# Side-chain changes in a minibinder against the toxin RelE

The site on RelE, a bacterial addiction module toxin, posed a mixed chemical problem. Its mostly helical surface set phenylalanine, leucine, alanine and proline among acidic and basic side chains. A binder had to cover nonpolar groups while leaving charged ones with either water or a partner.

Target sequence: MRILSRRTLVEYWAKHAAAKAPLQFWYAEVERAQWERPQDVKDLFGASVDFVGDSRIVFDIGGNKFRLVARVVYGPYYRVMIKFVGTHAEYDKIDVTKV

Starting binder, 87 residues: NMAAVRQALAVIREYRQIAAEIIRQFKAGQNEGTTKRDLVNLVRLIMQVALRQVKKIARDARLSRRTAQRLARRVRRATRRLVRRVQ

Modelled complex:
């Protein structure tokens, strides 16, 4: 997948060091993946993903400490657009459908 | 199917190496703000990804239940060894 953008993650973990290793792992796995359909995301990450409509997926990062919300465009475009990165507490305060 | 078994073993090795490198970086002090608990959770997450890919390979190649269980045990054993290195 092409991820838009790595800079969003770099800026986040510069301020949240505990997120760096989990986000680097997430980024590496997603970058080399080619998702044709939602099941492919579930096959890769299992219970750590949640499908919340409007092509939005919520990812558990770092064993439930952080949340990443992205919009996914499946093949043939293969795009992941990062909409939110934050703590579990910050995520609980957002409207995931509007980020 | 020997090709599928080789592919599954390669997956296990790859994810084990990823987890081992993260453990080395932690021990070298390169993961500031990360607790031992955080690292164990990340190692387990990484190895769960490996397990899912191994299970998919085994299903797609229609490997026997015995062979699939042997591969899964190899992932679980590697996970326990990695977790011990953290703790």
């Amino acid at each position: 997948m092409r991820i838009l953008s790595r800079r969003t993650l770099v800026e986040y973990w510069a301020k949240h060091a505990a997120a760096k290793a989990p986000l680097q792992f997430w980024y590496a796995e997603v970058e080399r993946a080619q998702w044709e359909r939602p099941q492919d995301v579930k096959d890769l990450f299992g219970a750590s993903v949640d499908f919340v409509g409007d092509s939005r997926i919520v990812f558990d990062i770092g064993g439930n400490k952080f949340r990443l919300v992205a919009r996914v465009v499946y093949g043939p475009y293969y795009r992941v657009m990062i909409k939110f990165v934050g703590t579990h507490a910050e995520y609980d305060k957002i409207d995931v459908t509007k980020v | 199917n020997m090709a599928a078994v080789r592919q599954a073993l390669a997956v296990i090795r790859e994810y084990r190496q990823i987890a081992a490198e993260i453990i080395r970086q932690f021990k070298a002090g390169q993961n500031e703000g990360t607790t031992k608990r955080d690292l164990v959770n990340l190692v387990r997450l990484i190895m769960q990804v490996a397990l899912r890919q191994v299970k998919k390979i085994a299903r797609d190649a229609r490997l026997s239940r015995r062979t699939a269980q042997r591969l899964a045990r190899r992932v679980r054993r590697a996970t326990r060894r990695l977790v011990r290195r953290v703790q």

Nothing was measured in a lab: all structures and outcomes were computed predictions. Each trial changed the parent sequence, meaning the best binder up to that point.

## Around target Phe25 and Arg32

In trial 1, with glutamate 14 to aspartate and valine 49 to leucine, predicted binding weakened greatly. In the parent sequence, binder Glu14 on helix 1 formed a salt bridge with target Arg32, and binder Val49 on helix 2 lay against target Phe25. The variant could not be placed reliably on the target, and neither change could be blamed alone. Both were dropped.

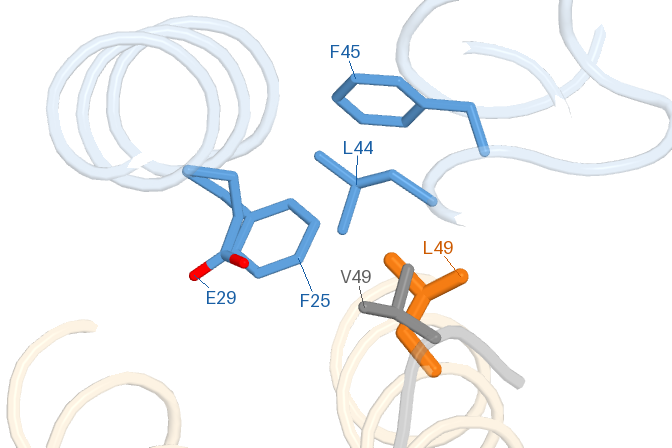
Valine 49 to leucine, with the old side chain gray, the new one orange, and target Phe25, Glu29, Leu44 and Phe45 blue. Dashes in these pictures mark polar contacts in a single prediction; the text goes by what most predictions agree on, which may be fewer bonds.

Trial 2 considered valine 49 to tryptophan alone. Relative to the parent sequence, predicted affinity was sharply lowered. Where valine had met target Phe25, there was now no dependable bound structure to inspect. The position probably lacked room for an indole ring, and valine stayed.

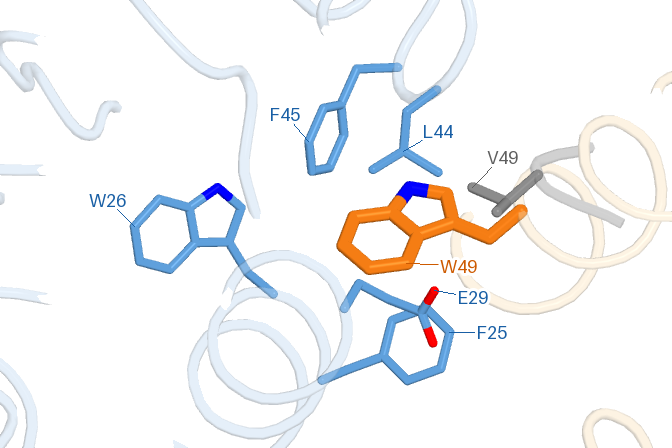
Valine 49 to tryptophan, with target Phe25, Trp26, Glu29, Leu44 and Phe45.

Adding glutamate 14 to isoleucine and isoleucine 18 to methionine in trial 3 was predicted to make binding about the same. Binder Ile14 gave up the salt bridge to target Arg32, while Met18, one helical turn along, preserved the nonpolar contact with target Phe25. Neither change was kept.

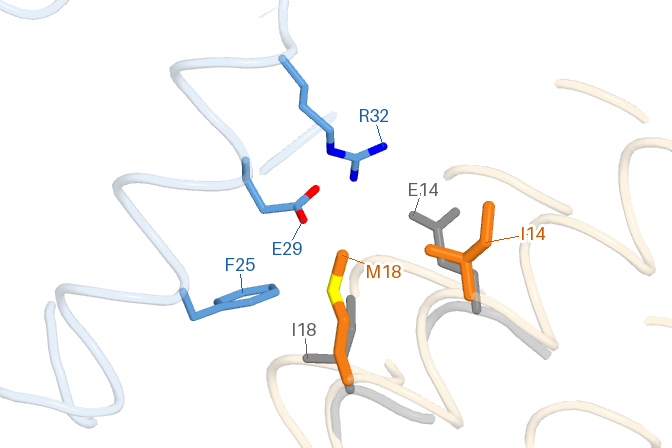
Isoleucine 18 to methionine and glutamate 14 to isoleucine, with target Phe25, Glu29 and Arg32.

With glutamate 14 to glutamine in trial 4, modelled binding held steady. The neutral amide only grazed target Arg32, suggesting that the former salt bridge contributed little, as is common for ion pairs exposed to water. The parent sequence stood.

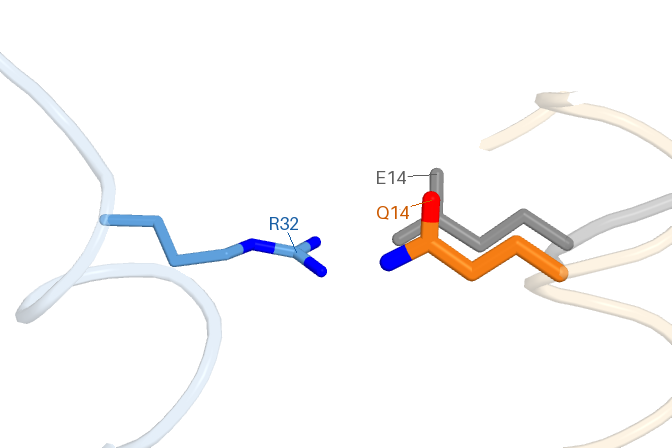
Glutamate 14 to glutamine, with target Arg32.

## Helix 2 and the stretch around target Gly46

Trial 5 considered leucine 45 to lysine. Computed affinity was neither raised nor lowered. Binder Leu45 had rested on target Phe25, whereas lysine brushed target Ser48, Asp60 and Gly63. Binder Asp38 also lost its packing against target Lys65. Leucine therefore seemed dispensable, though the change was not adopted.

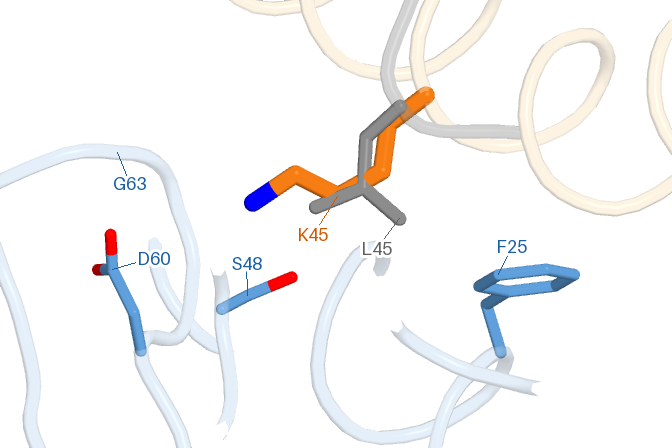
Leucine 45 to lysine, with target Phe25, Ser48, Asp60 and Gly63.

Adding arginine 52 to asparagine in trial 6 was predicted to make binding much tighter. Binder Arg52 had lain against target Phe45 and Gly46, while Asn52 formed a hydrogen bond to the backbone of target Leu44. A short, neutral amide plausibly suited this stretch of main chain better than a long, charged group. The variant became the parent sequence.

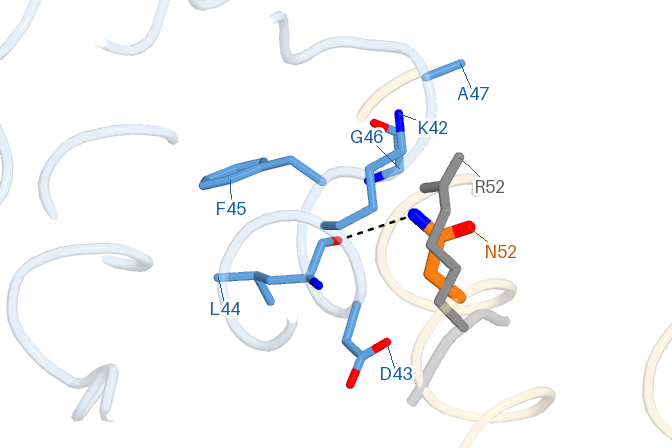
Arginine 52 to asparagine, with target Lys42 through Ala47.

## The target helix from Ala17 to Arg32

With isoleucine 22 to phenylalanine in trial 7, predicted binding improved. Binder Ile22 on helix 1 had made no persistent contact, but Phe22 reached target Ala21 and Phe25, and binder Leu42 also gained contact with that phenylalanine. The larger ring apparently spanned a gap to the nonpolar patch. It was carried forward.

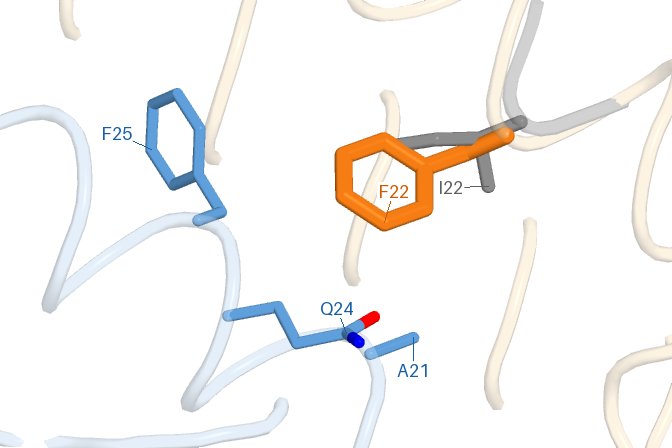
Isoleucine 22 to phenylalanine, with target Ala21, Gln24 and Phe25.

Trial 8 considered phenylalanine 22 to isoleucine with aspartate 60 to arginine. Predicted affinity was lowered. The ring's contacts vanished, binder Leu42 left target Phe25, and binder Arg59 lost a salt bridge to target Asp43. Position 60 on helix 2 had no lasting contact in either form. Given trial 7, the reversal at 22 was the likelier cause, and both changes were dropped.

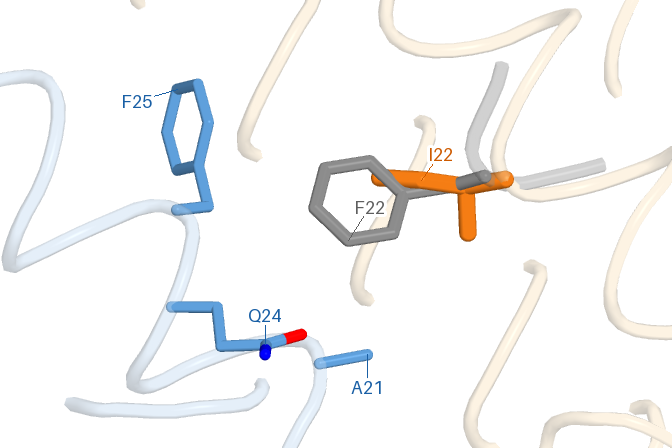
Phenylalanine 22 to isoleucine, with target Ala21, Gln24 and Phe25.

Adding tyrosine 15 to lysine in trial 9 left expected binding essentially unchanged. Binder Tyr15 on helix 1 had packed against target Phe25 and Glu29 and hydrogen bonded to Glu29 and Arg32. Lysine formed a salt bridge with target Glu29 but sat near the positive Arg32, and binder Leu42 lost contact with target Phe25. Gains and losses may have cancelled. Tyrosine stayed.

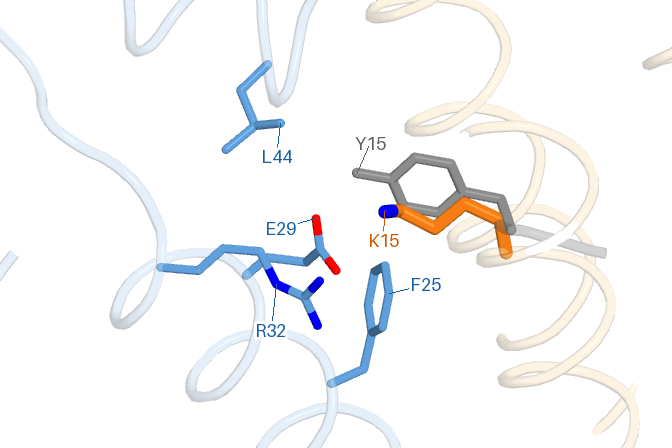
Tyrosine 15 to lysine, with target Phe25, Glu29, Arg32 and Leu44.

With leucine 42 to isoleucine in trial 10, modelled binding weakened. Binder Leu42 on helix 2 had covered target Ala21, Pro22 and Phe25, whereas isoleucine met only Pro22. Because the side chains are isomers, the loss pointed to shape, with branching near the backbone probably limiting reach. Leucine was retained.

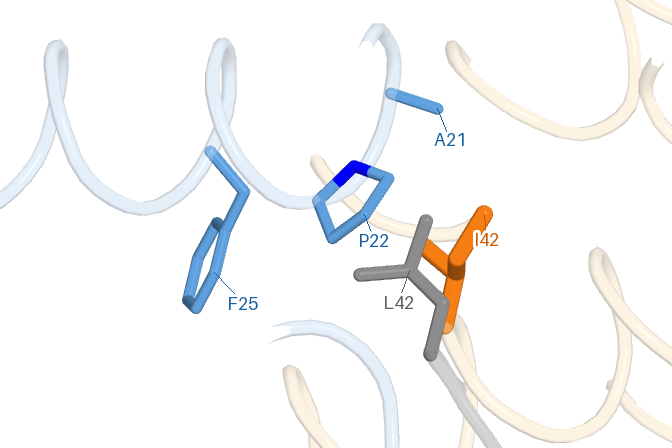
Leucine 42 to isoleucine, with target Ala21, Pro22 and Phe25.

## The binder loop and helix 2

Trial 11 considered glutamate 32 to arginine in the binder's loop. Computed affinity stayed level with the parent sequence. Both side chains merely skimmed target Ala17, so charge seemed to matter little there. The change was not kept.

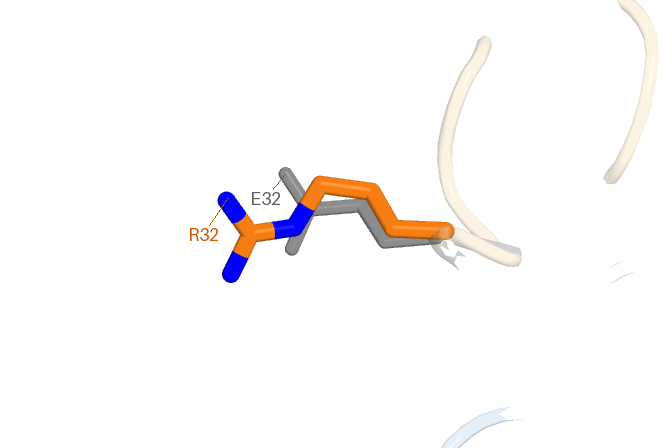
Glutamate 32 to arginine in the binder, with no target residue near enough to draw.

Adding asparagine 31 to leucine and leucine 45 to threonine in trial 12 was predicted to make binding tighter. In the binder loop, Asn31 had lacked a stable contact, while Leu31 settled against target Ala21. Binder Thr45 kept only a light touch on target Phe25. Farther along helix 2, Val49 gained packing against target Leu44, and binder Lys56 gained a salt bridge with target Asp43. The new nonpolar contact, a reseated helix or both could have helped. The changes entered the parent sequence together.

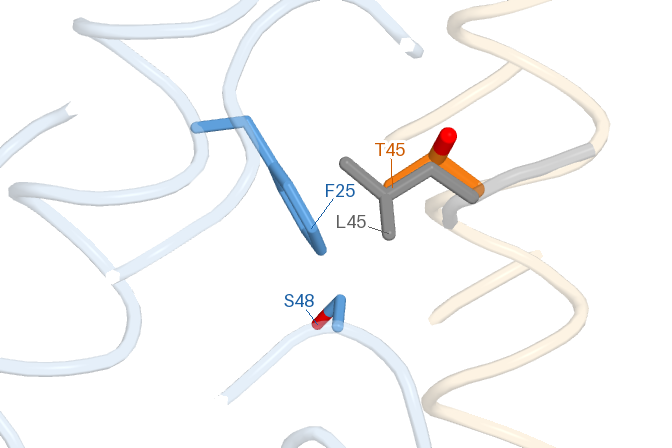
Leucine 45 to threonine, with target Phe25 and Ser48.

## Around target Asp43, Leu44 and Phe45

With isoleucine 46 to leucine and valine 49 to phenylalanine in trial 13, predicted binding weakened greatly. Binder position 46 still met target Phe25. Binder Phe49 kept valine's contacts with target Phe25, Leu44 and Phe45 and added Glu29, but binder Ile18 lost its hold on target Phe25. Crowding at 49 would fit trials 1 and 2, although an effect of Leu46 could not be excluded. Both changes were dropped.

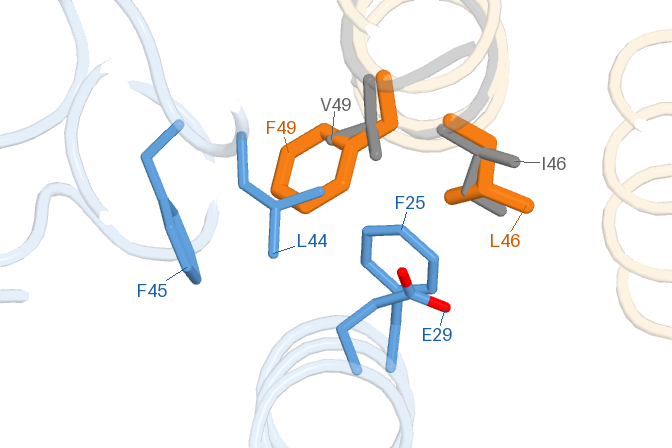
Valine 49 to phenylalanine and isoleucine 46 to leucine, with target Phe25, Glu29, Leu44 and Phe45.

Trial 14 considered phenylalanine 22 to serine with asparagine 52 to aspartate. Predicted affinity fell far below that of the parent sequence. Serine lost the ring's contacts with target Ala21, Gln24 and Phe25. Aspartate lost the backbone hydrogen bond and only brushed target Asp43 through Gly46, while binder Val49 and Gln53 both left target Leu44. A carboxylate cannot donate a hydrogen bond and may have been repelled by target Asp43, but the two effects were not separable. Neither change was kept.

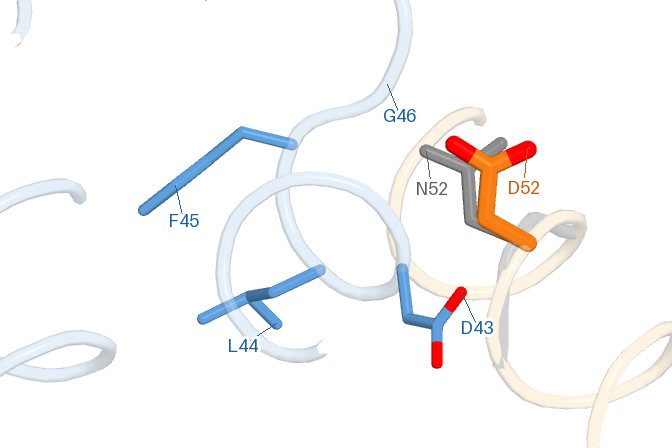
Asparagine 52 to aspartate, with target Asp43, Leu44, Phe45 and Gly46.

Adding glutamate 32 to proline and glutamine 53 to lysine in trial 15 made little difference to expected binding. Proline, like glutamate, hardly reached target Ala17. Binder Lys53 kept glutamine's contact with target Leu44 and added a salt bridge to target Glu29, perhaps offset by repulsion from target Arg32. The parent sequence stood.

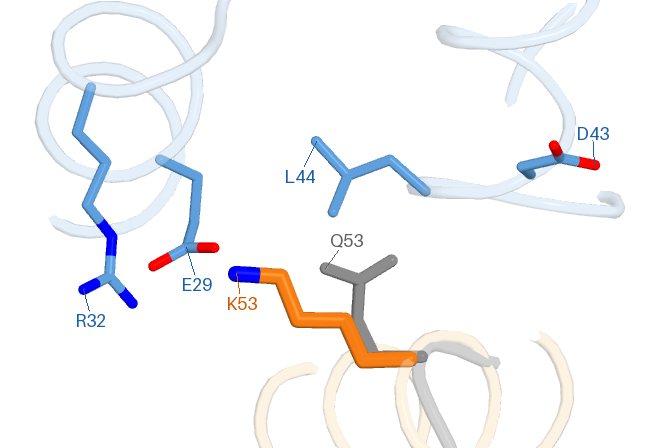
Glutamine 53 to lysine, with target Glu29, Arg32, Asp43 and Leu44.

With asparagine 52 to valine in trial 16, modelled binding weakened sharply. Valine lay against target Asp43 and Gly46, but its side chain could not hydrogen bond to the target Leu44 backbone. Binder Gln53 also left that leucine, and binder Arg59 lost its salt bridge to target Asp43. This single change suggested that the amide mattered beyond being smaller than arginine. Asparagine stayed.

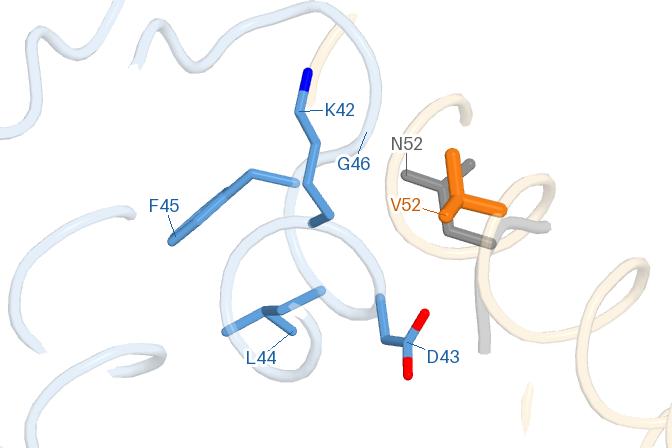
Asparagine 52 to valine, with target Lys42 through Gly46.

Trial 17 considered glutamine 53 to arginine. Computed affinity was neither raised nor lowered. Binder Arg53 maintained the contact with target Leu44 while approaching the like charge of target Arg32, and binder Thr45 gained packing against target Phe25. As with lysine, the aliphatic stem seemed sufficient. The change was not adopted.

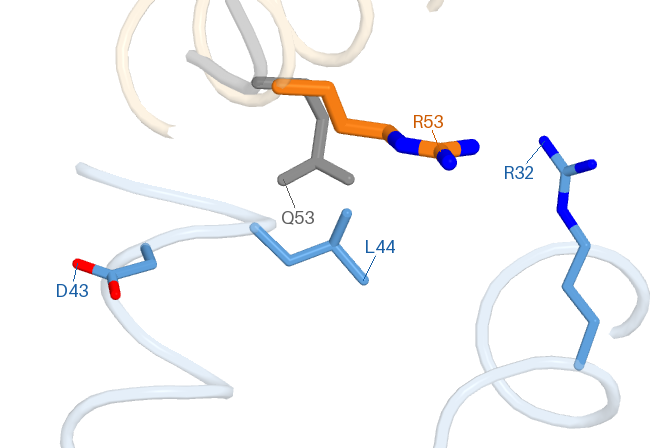
Glutamine 53 to arginine, with target Arg32, Asp43 and Leu44.

## The whole interface

The best design came from trial 12 and carried Phe22, Leu31, Thr45 and Asn52. Its interface was modelled with confidence, and its predicted binding was far better than that of the starting binder.

Final sequence: NMAAVRQALAVIREYRQIAAEFIRQFKAGQLEGTTKRDLVNLVRTIMQVALNQVKKIARDARLSRRTAQRLARRVRRATRRLVRRVQ

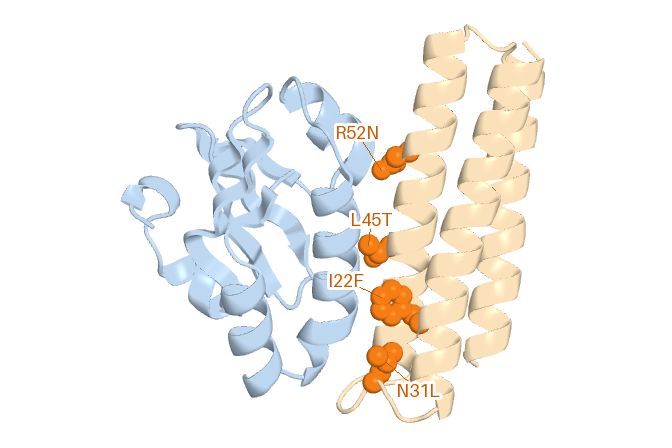
The final complex, with the target pale blue, the binder pale orange and side chains that differ from the start as orange spheres.

The predictions favored well-fitted nonpolar cover over target Ala21, Pro22 and Phe25. On the binder, that meant phenylalanine at 22 and leucine rather than isoleucine at 42, alongside Ile18, Ile46 and a compact valine at 49. Leu31 and Thr45 were favored as a pair. The clearest polar preference was binder Asn52, which hydrogen bonded to the target Leu44 backbone while binder Lys56 and Arg59 paired with target Asp43.

Altering charge near target Glu29 and Arg32, through binder positions 14, 15 or 53, brought no predicted gain. The predictions argued against shrinking binder position 22, replacing the amide at 52, or enlarging 49, where every variant with a bigger side chain fared far worse.